# Designing an antibody Fv against a CopG family regulator

The target is a CopG family transcriptional regulator from Halobacteriales, possibly a single domain of it: MDSIPYKLRRSKVNEGRDQIPFFLREEVVADEDHLQDRLEDDLGEQVYKSDYREAAMVVAQRNPDLVAAVLREWGYDLR

The starting Fv, with each chain numbered sequentially, is: VH: EVQLQQSGPELVKPGASVKISCKASGYNFAEYRMNWVKQSHGKNLEWIGLISPGRGRTRYNQKFKGKATLTVDKSSRTAYMELLSLTSEDSAVYYCARENNDNNSLDVWGAGTTVTVSS VL: DIQMTQTTSSLSASLGDRVTISCRASQDISNALHWYQQKPDGTVNLLIFYSDSLESGVPSRFSGSGSGTDYSLTISNLEQEDIATYFCQQQKFLPKTFGGGTKLEIK

Modelled complex:
């Protein structure tokens, strides 16, 4: 049923997903293990890297102001 | 080619400690969690713990807290496990194994390091 | 901790046979089940991940199935190189836990 959560209805971790490559700086990749560890503590089970990466993208899509703040730190919108 | 090269066999006395190395090559060391597994002769495999090499964060099987200490040296792409206060029950083969990013399986294993504790 | 049970500790079969090795979890592990082969020399290889996905480079005569608490590894058309001990491992929950292993011998 469509109302069943994605994790519970899938037969494989990446079912229904497309692979999209990212370019990430080394420090961003290094900090990713901190996010994974924190989520596993909070949720009480191991979390697949593809799951938290997709979840992070959903969070970013729901919070464009937070994404914009990071981009301004990188030098976007300098006035 | 992804490889995990473990240090050679160790013969140690009870009460001593030992530090085993696992040198990684062929992949981005910081991206993959490194796991450690104990195999007692003729016994099941036991998960000891893991280390996230980015910031050095560790997760331990409660059974091995106080026995094992996991560290990494990112510059040499080497993971370490130190075993403290050795007893005959610590005699085993110890494996390092890389955790796959997509499915969290242990997709690459070292050849194992035999630790023998005897007087 | 999640107990992983492989009820068959050793198994003998002939070349060309089809064998099935069973693994049961003490609770639902949602297909977070991997299969490893340990050769007699101690070398450990991943065979199957996430219940039924074949690792790259593993012969297609190996297959995995199962869900929930019950999982199986099937080896068809047994070859001499398949002499090994086979372990299942769950990784939905920490600590990661392994089955007791099934030693396969070929007559």
């Amino acid at each position: 049923m469509d109302s069943i959560p994605y994790k519970l209805r899938r037969s494989k971790v990446n079912e229904g997903r497309d692979q999209i490559p990212f370019f990430l700086r080394e420090e961003v990749v290094a900090d990713e293990d901190h996010l994974q560890d924190r989520l596993e503590d909070d949720l009480g089970e191991q979390v697949y890297k593809s799951d938290y990466r997709e979840a992070a993208m959903v969070v970013a899509q729901r919070n464009p102001d937070l994404v914009a703040a990071v981009l301004r730190e990188w030098g976007y919108d300098l006035r | 080619e992804v490889q995990l090269q473990q240090s050679g066999p160790e013969l140690v006395k009870p009460g001593a400690s030992v530090k085993i190395s696992c040198k990684a090559s062929g992949y981005n060391f910081a991206e993959y969690r490194m796991n450690w597994v104990k195999q007692s002769h003729g016994k099941n495999l036991e998960w000891i713990g893991l280390i996230s090499p980015g910031r050095g964060r560790t997760r331990y099987n409660q059974k091995f807290k106080g026995k094992a200490t996991l560290t990494v040296d990112k510059s040499s792409r080497t993971a370490y496990m130190e075993l403290l206060s050795l007893t005959s029950e610590d005699s085993a083969v110890y494996y390092c194994a890389r955790e796959n990013n997509d499915n969290n399986s242990l997709d690459v294993w070292g050849a194992g390091t035999t630790v023998t504790v005897s007087s | 901790d999640i107990q992983m049970t492989q009820t068959t500790s050793s198994l003998s079969a002939s070349l060309g046979d089809r064998v099935t090795i069973s693994c049961r979890a003490s609770q639902d592990i949602s297909n977070a089940l991997h299969w490893y082969q340990q050769k007699p020399d101690g070398t450990v290889n991943l065979l199957i991940f996430y219940s039924d996905s074949l690792e790259s480079g593993v012969p297609s005569r190996f297959s995995g199935s199962g869900s929930g608490t019950d999982y199986s590894l099937t080896i068809s058309n047994l070859e001499q190189e398949d002499i090994a001990t086979y372990f299942c491992q769950q990784q939905k929950f920490l600590p990661k836990t392994f089955g007791g292993g099934t030693k396969l011998e070929i007559k």

Every structure and every change in binding described here is a prediction, not a measurement.

## Variant 1

Problem: Would swapping the starting design for a variant with heavy-chain S52->A (CDR-H2) and light-chain F93->Q (CDR-L3) improve predicted binding?

Solution: No, it is a lateral change, and the starting design remains the incumbent. One mutation removes a hydroxyl and the other trades an aromatic ring for an amide. Neither design docks convincingly, so there are no contacts to compare.

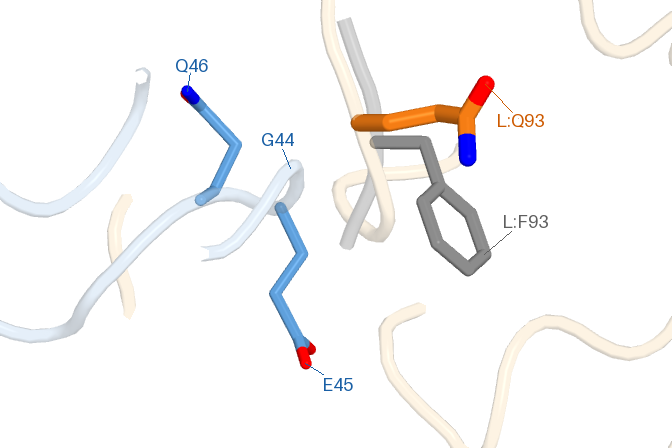
Light-chain F93->Q near target G44, E45 and Q46, with the old side chain gray, the new one orange and target residues blue. The close-ups each come from a single predicted structure, whose polar contacts are dashed; only those that persist from model to model count as bonds in the text.

## Variant 2

Problem: What is the expected affinity change for heavy-chain R33->N (CDR-H1) with light-chain K96->S (CDR-L3)?

Solution: A decrease, so the incumbent stays. Both mutations remove a positive charge, which may be costly against an acidic target. Without a reliable pose before or after, that is only an inference, and neither mutation can be singled out.

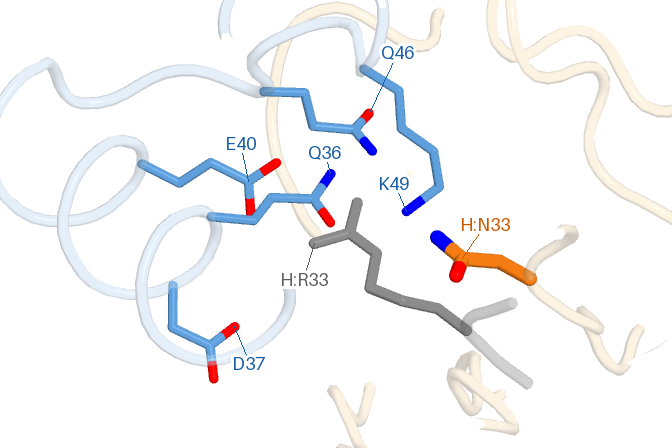
Heavy-chain R33->N with target Q36, D37, E40 and Q46.

## Variant 3

Problem: What is the predicted effect on binding of heavy-chain D102->N in CDR-H3?

Solution: Negative, and the mutation is dropped. It removes a negative charge while keeping the side chain's shape. The docking is still uncertain, so contacts cannot explain the result.

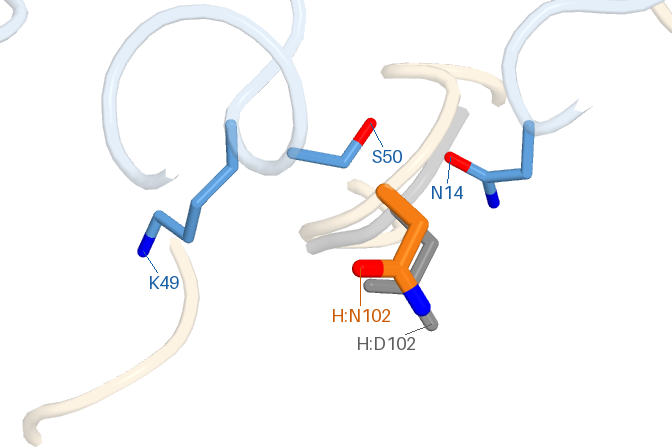
Heavy-chain D102->N with target N14, K49 and S50.

## Variant 4

Problem: Quick check on heavy-chain E99->Q in CDR-H3: predicted gain, loss or wash?

Solution: Gain, and this variant becomes the incumbent. The Fv now settles into a credible pose, in which Q99 just grazes target Q46. So light a contact hardly explains the improvement. More plausibly, the neutral amide removes a charge that is unwelcome near the target's acidic helix.

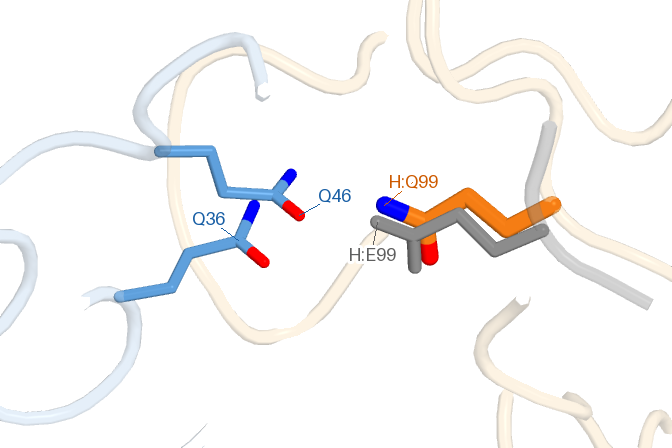
Heavy-chain E99->Q with target Q36 and Q46.

## Variant 5

Problem: Would replacing the incumbent with the heavy-chain R59->P variant (CDR-H2) improve predicted binding?

Solution: No, it is a large setback and is discarded. R59 forms salt bridges with target D37, E40 and D41, and with proline the Fv no longer docks reliably. Proline cannot pair with those acids and may also distort the backbone, so both charge and shape could contribute.

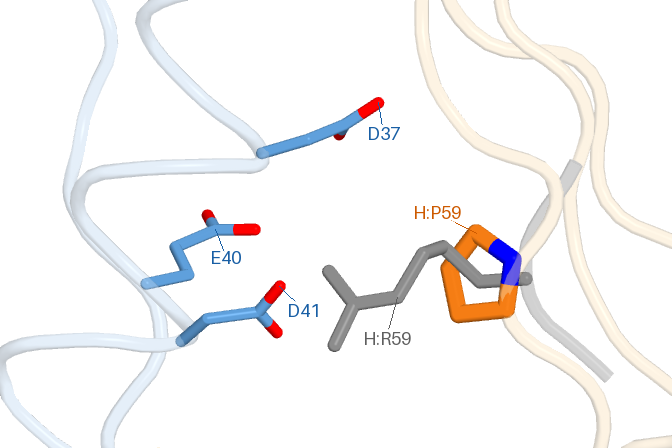
Heavy-chain R59->P with target D37, E40 and D41.

## Variant 6

Problem: What affinity change is expected from heavy-chain R57->Y in CDR-H2?

Solution: None to speak of, so the incumbent stays. R57 packs against target H34 and hydrogen-bonds to it. Tyrosine does both and also lies against target D33 and D37. However, heavy-chain R55 loses its packing on target A30, and heavy-chain R59 loses its salt bridge to target D37. The gains and losses appear to cancel.

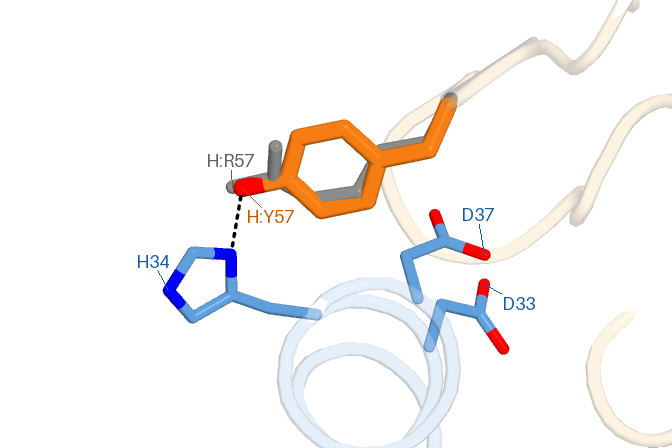
Heavy-chain R57->Y with target D33, H34 and D37.

## Variant 7

Problem: What does heavy-chain A30->I in CDR-H1 do to predicted binding?

Solution: Positive, and I30 is carried forward. Alanine only brushes target V29 and D33, whereas isoleucine packs against target E26 and V29. The larger nonpolar side chain probably fills space beside the helix, covering the valine and the hydrocarbon part of the glutamate.

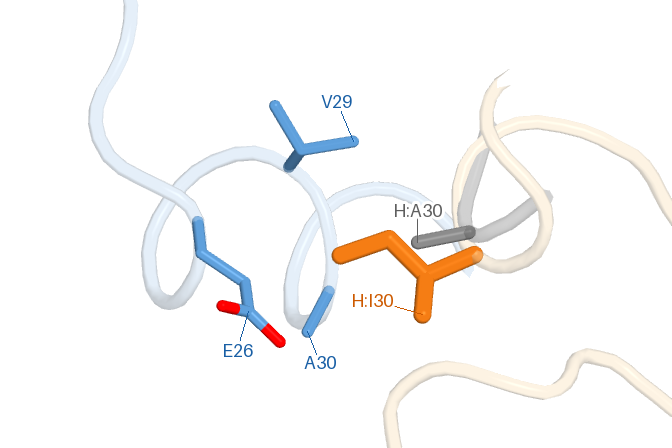
Heavy-chain A30->I with target E26, V29 and A30.

## Variant 8

Problem: Are heavy-chain G54->R and R57->Y together, both in CDR-H2, a predicted gain, loss or wash?

Solution: A large loss, and neither is kept. In the incumbent, G54 sits lightly against target A30. R57 packs on target D33 and H34, hydrogen-bonds to H34 and forms a salt bridge with D37. The variant has no dependable pose.

Since R57->Y alone is neutral in variant 6, suspicion falls on G54->R, which may crowd a tight turn against the helix. That mutation is not tested alone, however, and the background now includes heavy-chain I30.

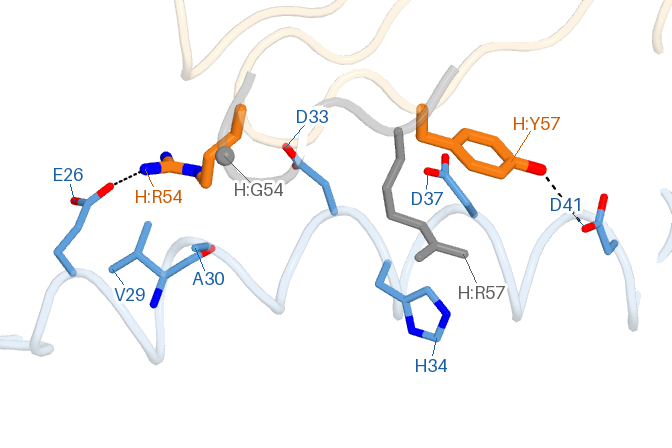
Heavy-chain R57->Y and G54->R with target A30, D33, H34 and D37.

## Variant 9

Problem: Would a variant with heavy-chain R59->W (CDR-H2) and light-chain K92->S (CDR-L3) be predicted to improve on the incumbent?

Solution: No, it is a severe setback, and the incumbent stays. The pose becomes unreliable. Tryptophan cannot replace the salt bridges from R59 to target D37, E40 and D41. K92, though close to the like charge of target K7, packs on target E45 and shares a backbone hydrogen bond with target Q46. Losing the arginine fits the result of variant 5, but the serine may contribute too.

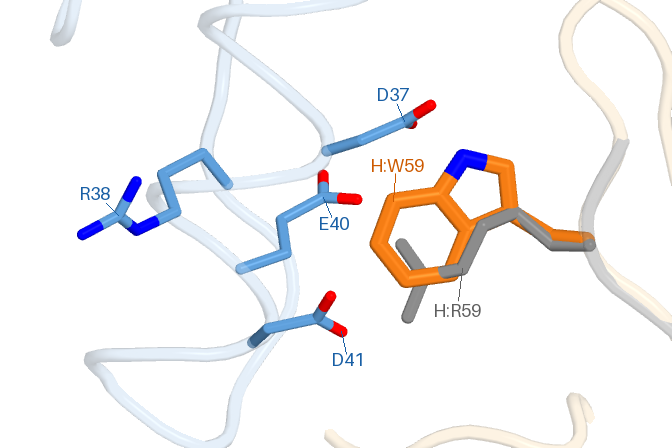
Heavy-chain R59->W, laid onto the earlier design's pose, with target D37, R38, E40 and D41.

## Variant 10

Problem: What is the expected affinity change for heavy-chain R57->N (CDR-H2) with heavy-chain N101->G (CDR-H3)?

Solution: An increase, and both mutations join the incumbent. N57 gives up arginine's packing and salt bridge but hydrogen-bonds to target H34 and D37. N101 packs on target K49, whereas G101 makes a backbone-to-backbone hydrogen bond with it. Heavy-chain G54 also gains a backbone hydrogen bond to target D33. Smaller side chains may let both loops sit closer, though the credit cannot be divided.

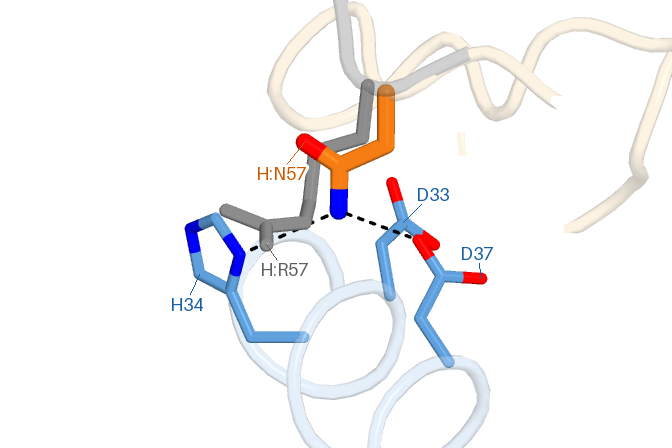
Heavy-chain R57->N with target D33, H34 and D37.

## Variant 11

Problem: How does light-chain N31->K in CDR-L1 affect predicted binding?

Solution: Neutral, so it is not kept. Asparagine has no lasting contact with the target, while lysine reaches the backbone of target S11 with a hydrogen bond. A flexible, exposed side chain may gain little by trading water for such a partner.

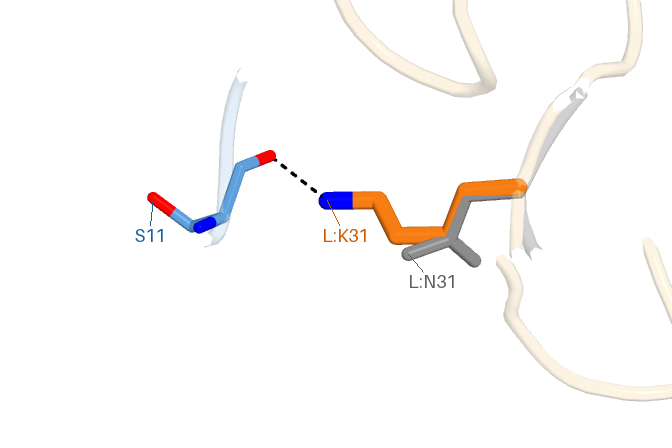
Light-chain N31->K with target S11.

## Variant 12

Problem: Quick check on heavy-chain S52->Y in CDR-H2: predicted gain, loss or wash?

Solution: Loss, and the serine stays. S52 packs on target D33. Tyrosine keeps that contact, adds packing on target D37 and hydrogen-bonds to target E40, but its neighbours pay. Heavy-chain R33 loses its packing on target Q36 and its salt bridge to D37. Heavy-chain R59 loses its salt bridge to E40, although it gains a hydrogen bond to the D37 backbone. The ring seems to displace arginine contacts worth more than its own.

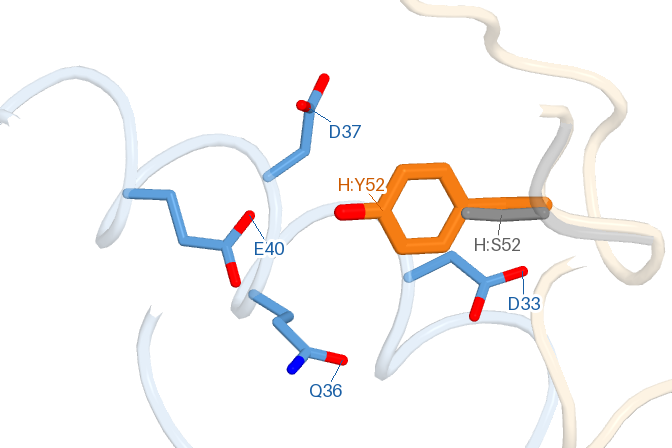
Heavy-chain S52->Y with target D33, Q36, D37 and E40.

## Variant 13

Problem: Would swapping the incumbent for the heavy-chain I30->N variant (CDR-H1) improve predicted binding?

Solution: No, it is a setback, and I30 stays. Asparagine hydrogen-bonds to target E26 but gives up isoleucine's packing on target E26 and V29. With alanine also trailing isoleucine, this position appears to reward nonpolar bulk.

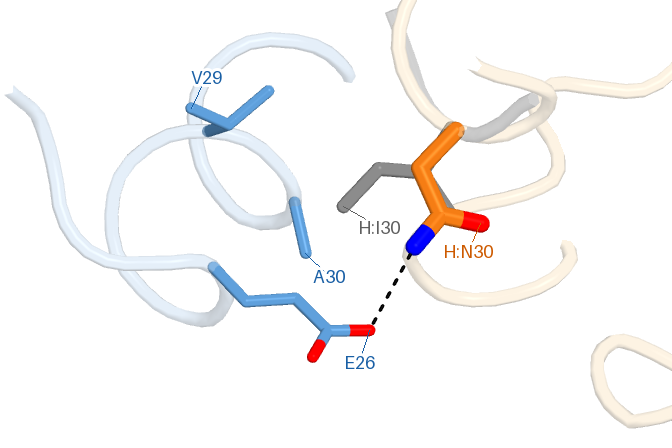
Heavy-chain I30->N with target E26, V29 and A30.

## Variant 14

Problem: What affinity change is expected from light-chain Q91->S in CDR-L3?

Solution: An increase, making this the new incumbent. Glutamine packs against target Y48 and hydrogen-bonds to it, while serine only skims target Q46. A salt bridge between heavy-chain E31 and target R53 also disappears. These losses do not explain the gain, though a smaller residue might let the target's loop settle more comfortably.

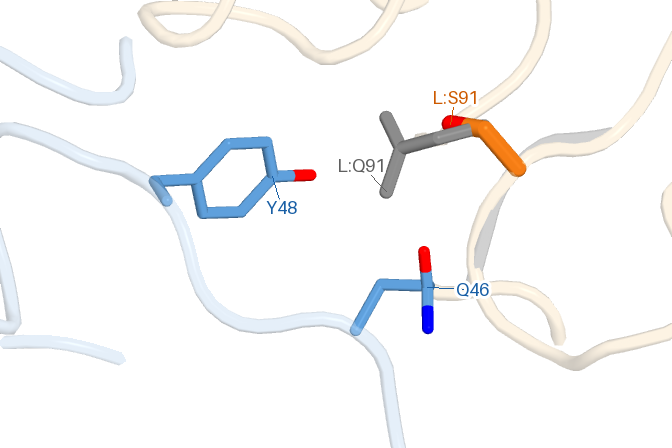
Light-chain Q91->S with target Q46 and Y48.

## Variant 15

Problem: What is the predicted effect of light-chain K96->L in CDR-L3?

Solution: Positive, and L96 is carried forward. Both lysine and leucine make only glancing contact with target Q46. The difference lies nearby, where heavy-chain Q99 and the backbone of light-chain S91 each gain a hydrogen bond to Q46. Leucine may help shape the pocket around that glutamine. Serine here, in variant 2, comes with another mutation and offers no clean comparison.

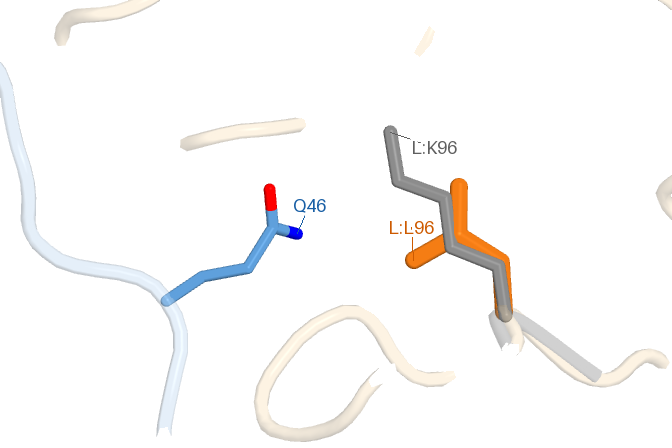
Light-chain K96->L with target Q46.

## Variant 16

Problem: Is heavy-chain R33->K in CDR-H1 a predicted gain, loss or wash?

Solution: Loss, so the arginine stays. R33 packs on target Q36, forms salt bridges with D37 and E40, and hydrogen-bonds to Q46. Lysine manages only a hydrogen bond to Q36. Heavy-chain Q99 also loses its hydrogen bond to target Q46, and heavy-chain R55 loses its backbone bond to target D33. A new salt bridge from heavy-chain K74 to target E26 does not compensate. Charge alone seems insufficient, probably because arginine's broad guanidinium group can engage several partners at once.

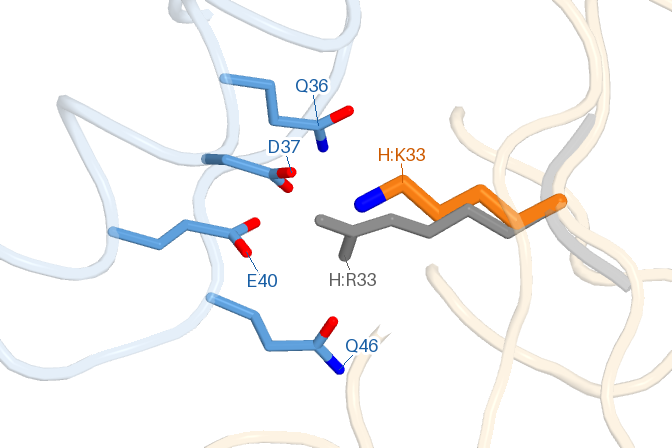
Heavy-chain R33->K with target Q36, D37, E40 and Q46.

## Variant 17

Problem: Would the heavy-chain G101->P variant (CDR-H3) improve on the incumbent's predicted binding?

Solution: No, it is a lateral change, and glycine stays. Proline keeps the backbone hydrogen bond with target K49 and adds packing against it. The shared bond seems to matter more than the packing, which asparagine also provides.

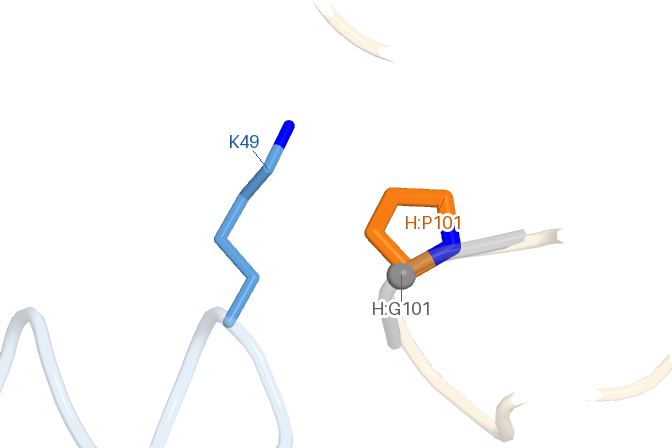
Heavy-chain G101->P with target K49.

## The final design

The best design is variant 15, which carries heavy-chain A30->I, R57->N, E99->Q and N101->G with light-chain Q91->S and K96->L. It is predicted to bind far better than the starting Fv, with a confidently modelled interface.

Its sequence is: VH: EVQLQQSGPELVKPGASVKISCKASGYNFIEYRMNWVKQSHGKNLEWIGLISPGRGNTRYNQKFKGKATLTVDKSSRTAYMELLSLTSEDSAVYYCARQNGDNNSLDVWGAGTTVTVSS VL: DIQMTQTTSSLSASLGDRVTISCRASQDISNALHWYQQKPDGTVNLLIFYSDSLESGVPSRFSGSGSGTDYSLTISNLEQEDIATYFCQQSKFLPLTFGGGTKLEIK

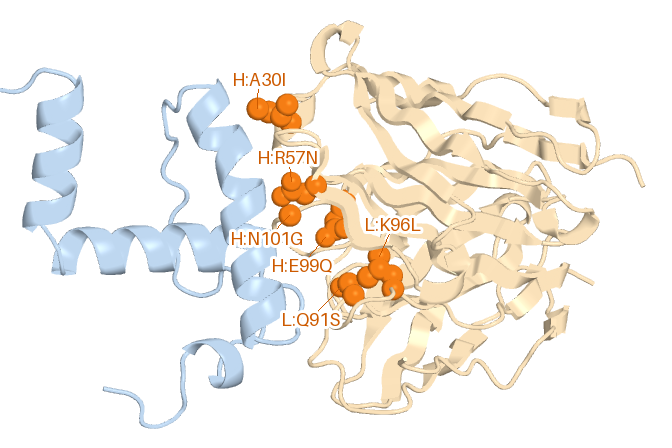
The final complex, with the target pale blue, the binder pale orange and side chains that differ from the start as orange spheres.

## What this target wants

Against the target's acidic helix, the predictions favor arginines at heavy-chain 33 and 59, which pair with target D37 and E40, with R59 also reaching D41. Heavy-chain R55 adds a salt bridge to target D31. They favor nonpolar bulk at heavy-chain 30, over target V29, and compact residues in CDR-H2: S52 and G54 against target D33, and N57 bonded to target H34 and D37.

Along the target's Q46 to K49 loop, the predictions favor neutral glutamine at heavy-chain 99, small serine at light-chain 91 and leucine at light-chain 96, all around target Q46. Glycine or proline at heavy-chain 101 supports the backbone bond to target K49. Light-chain K92 and F93 cover target E45, and light-chain Y50, D52 and S53 meet target K12, though none of these is tested alone.

The predictions argue against replacing heavy-chain R59, or exchanging heavy-chain R33 even for lysine. They also disfavor an acid at heavy-chain 99, a small or polar residue at heavy-chain 30, and bulk at heavy-chain 52 and probably 54. An added contact is worth little if it disturbs the arginines that hold the helix.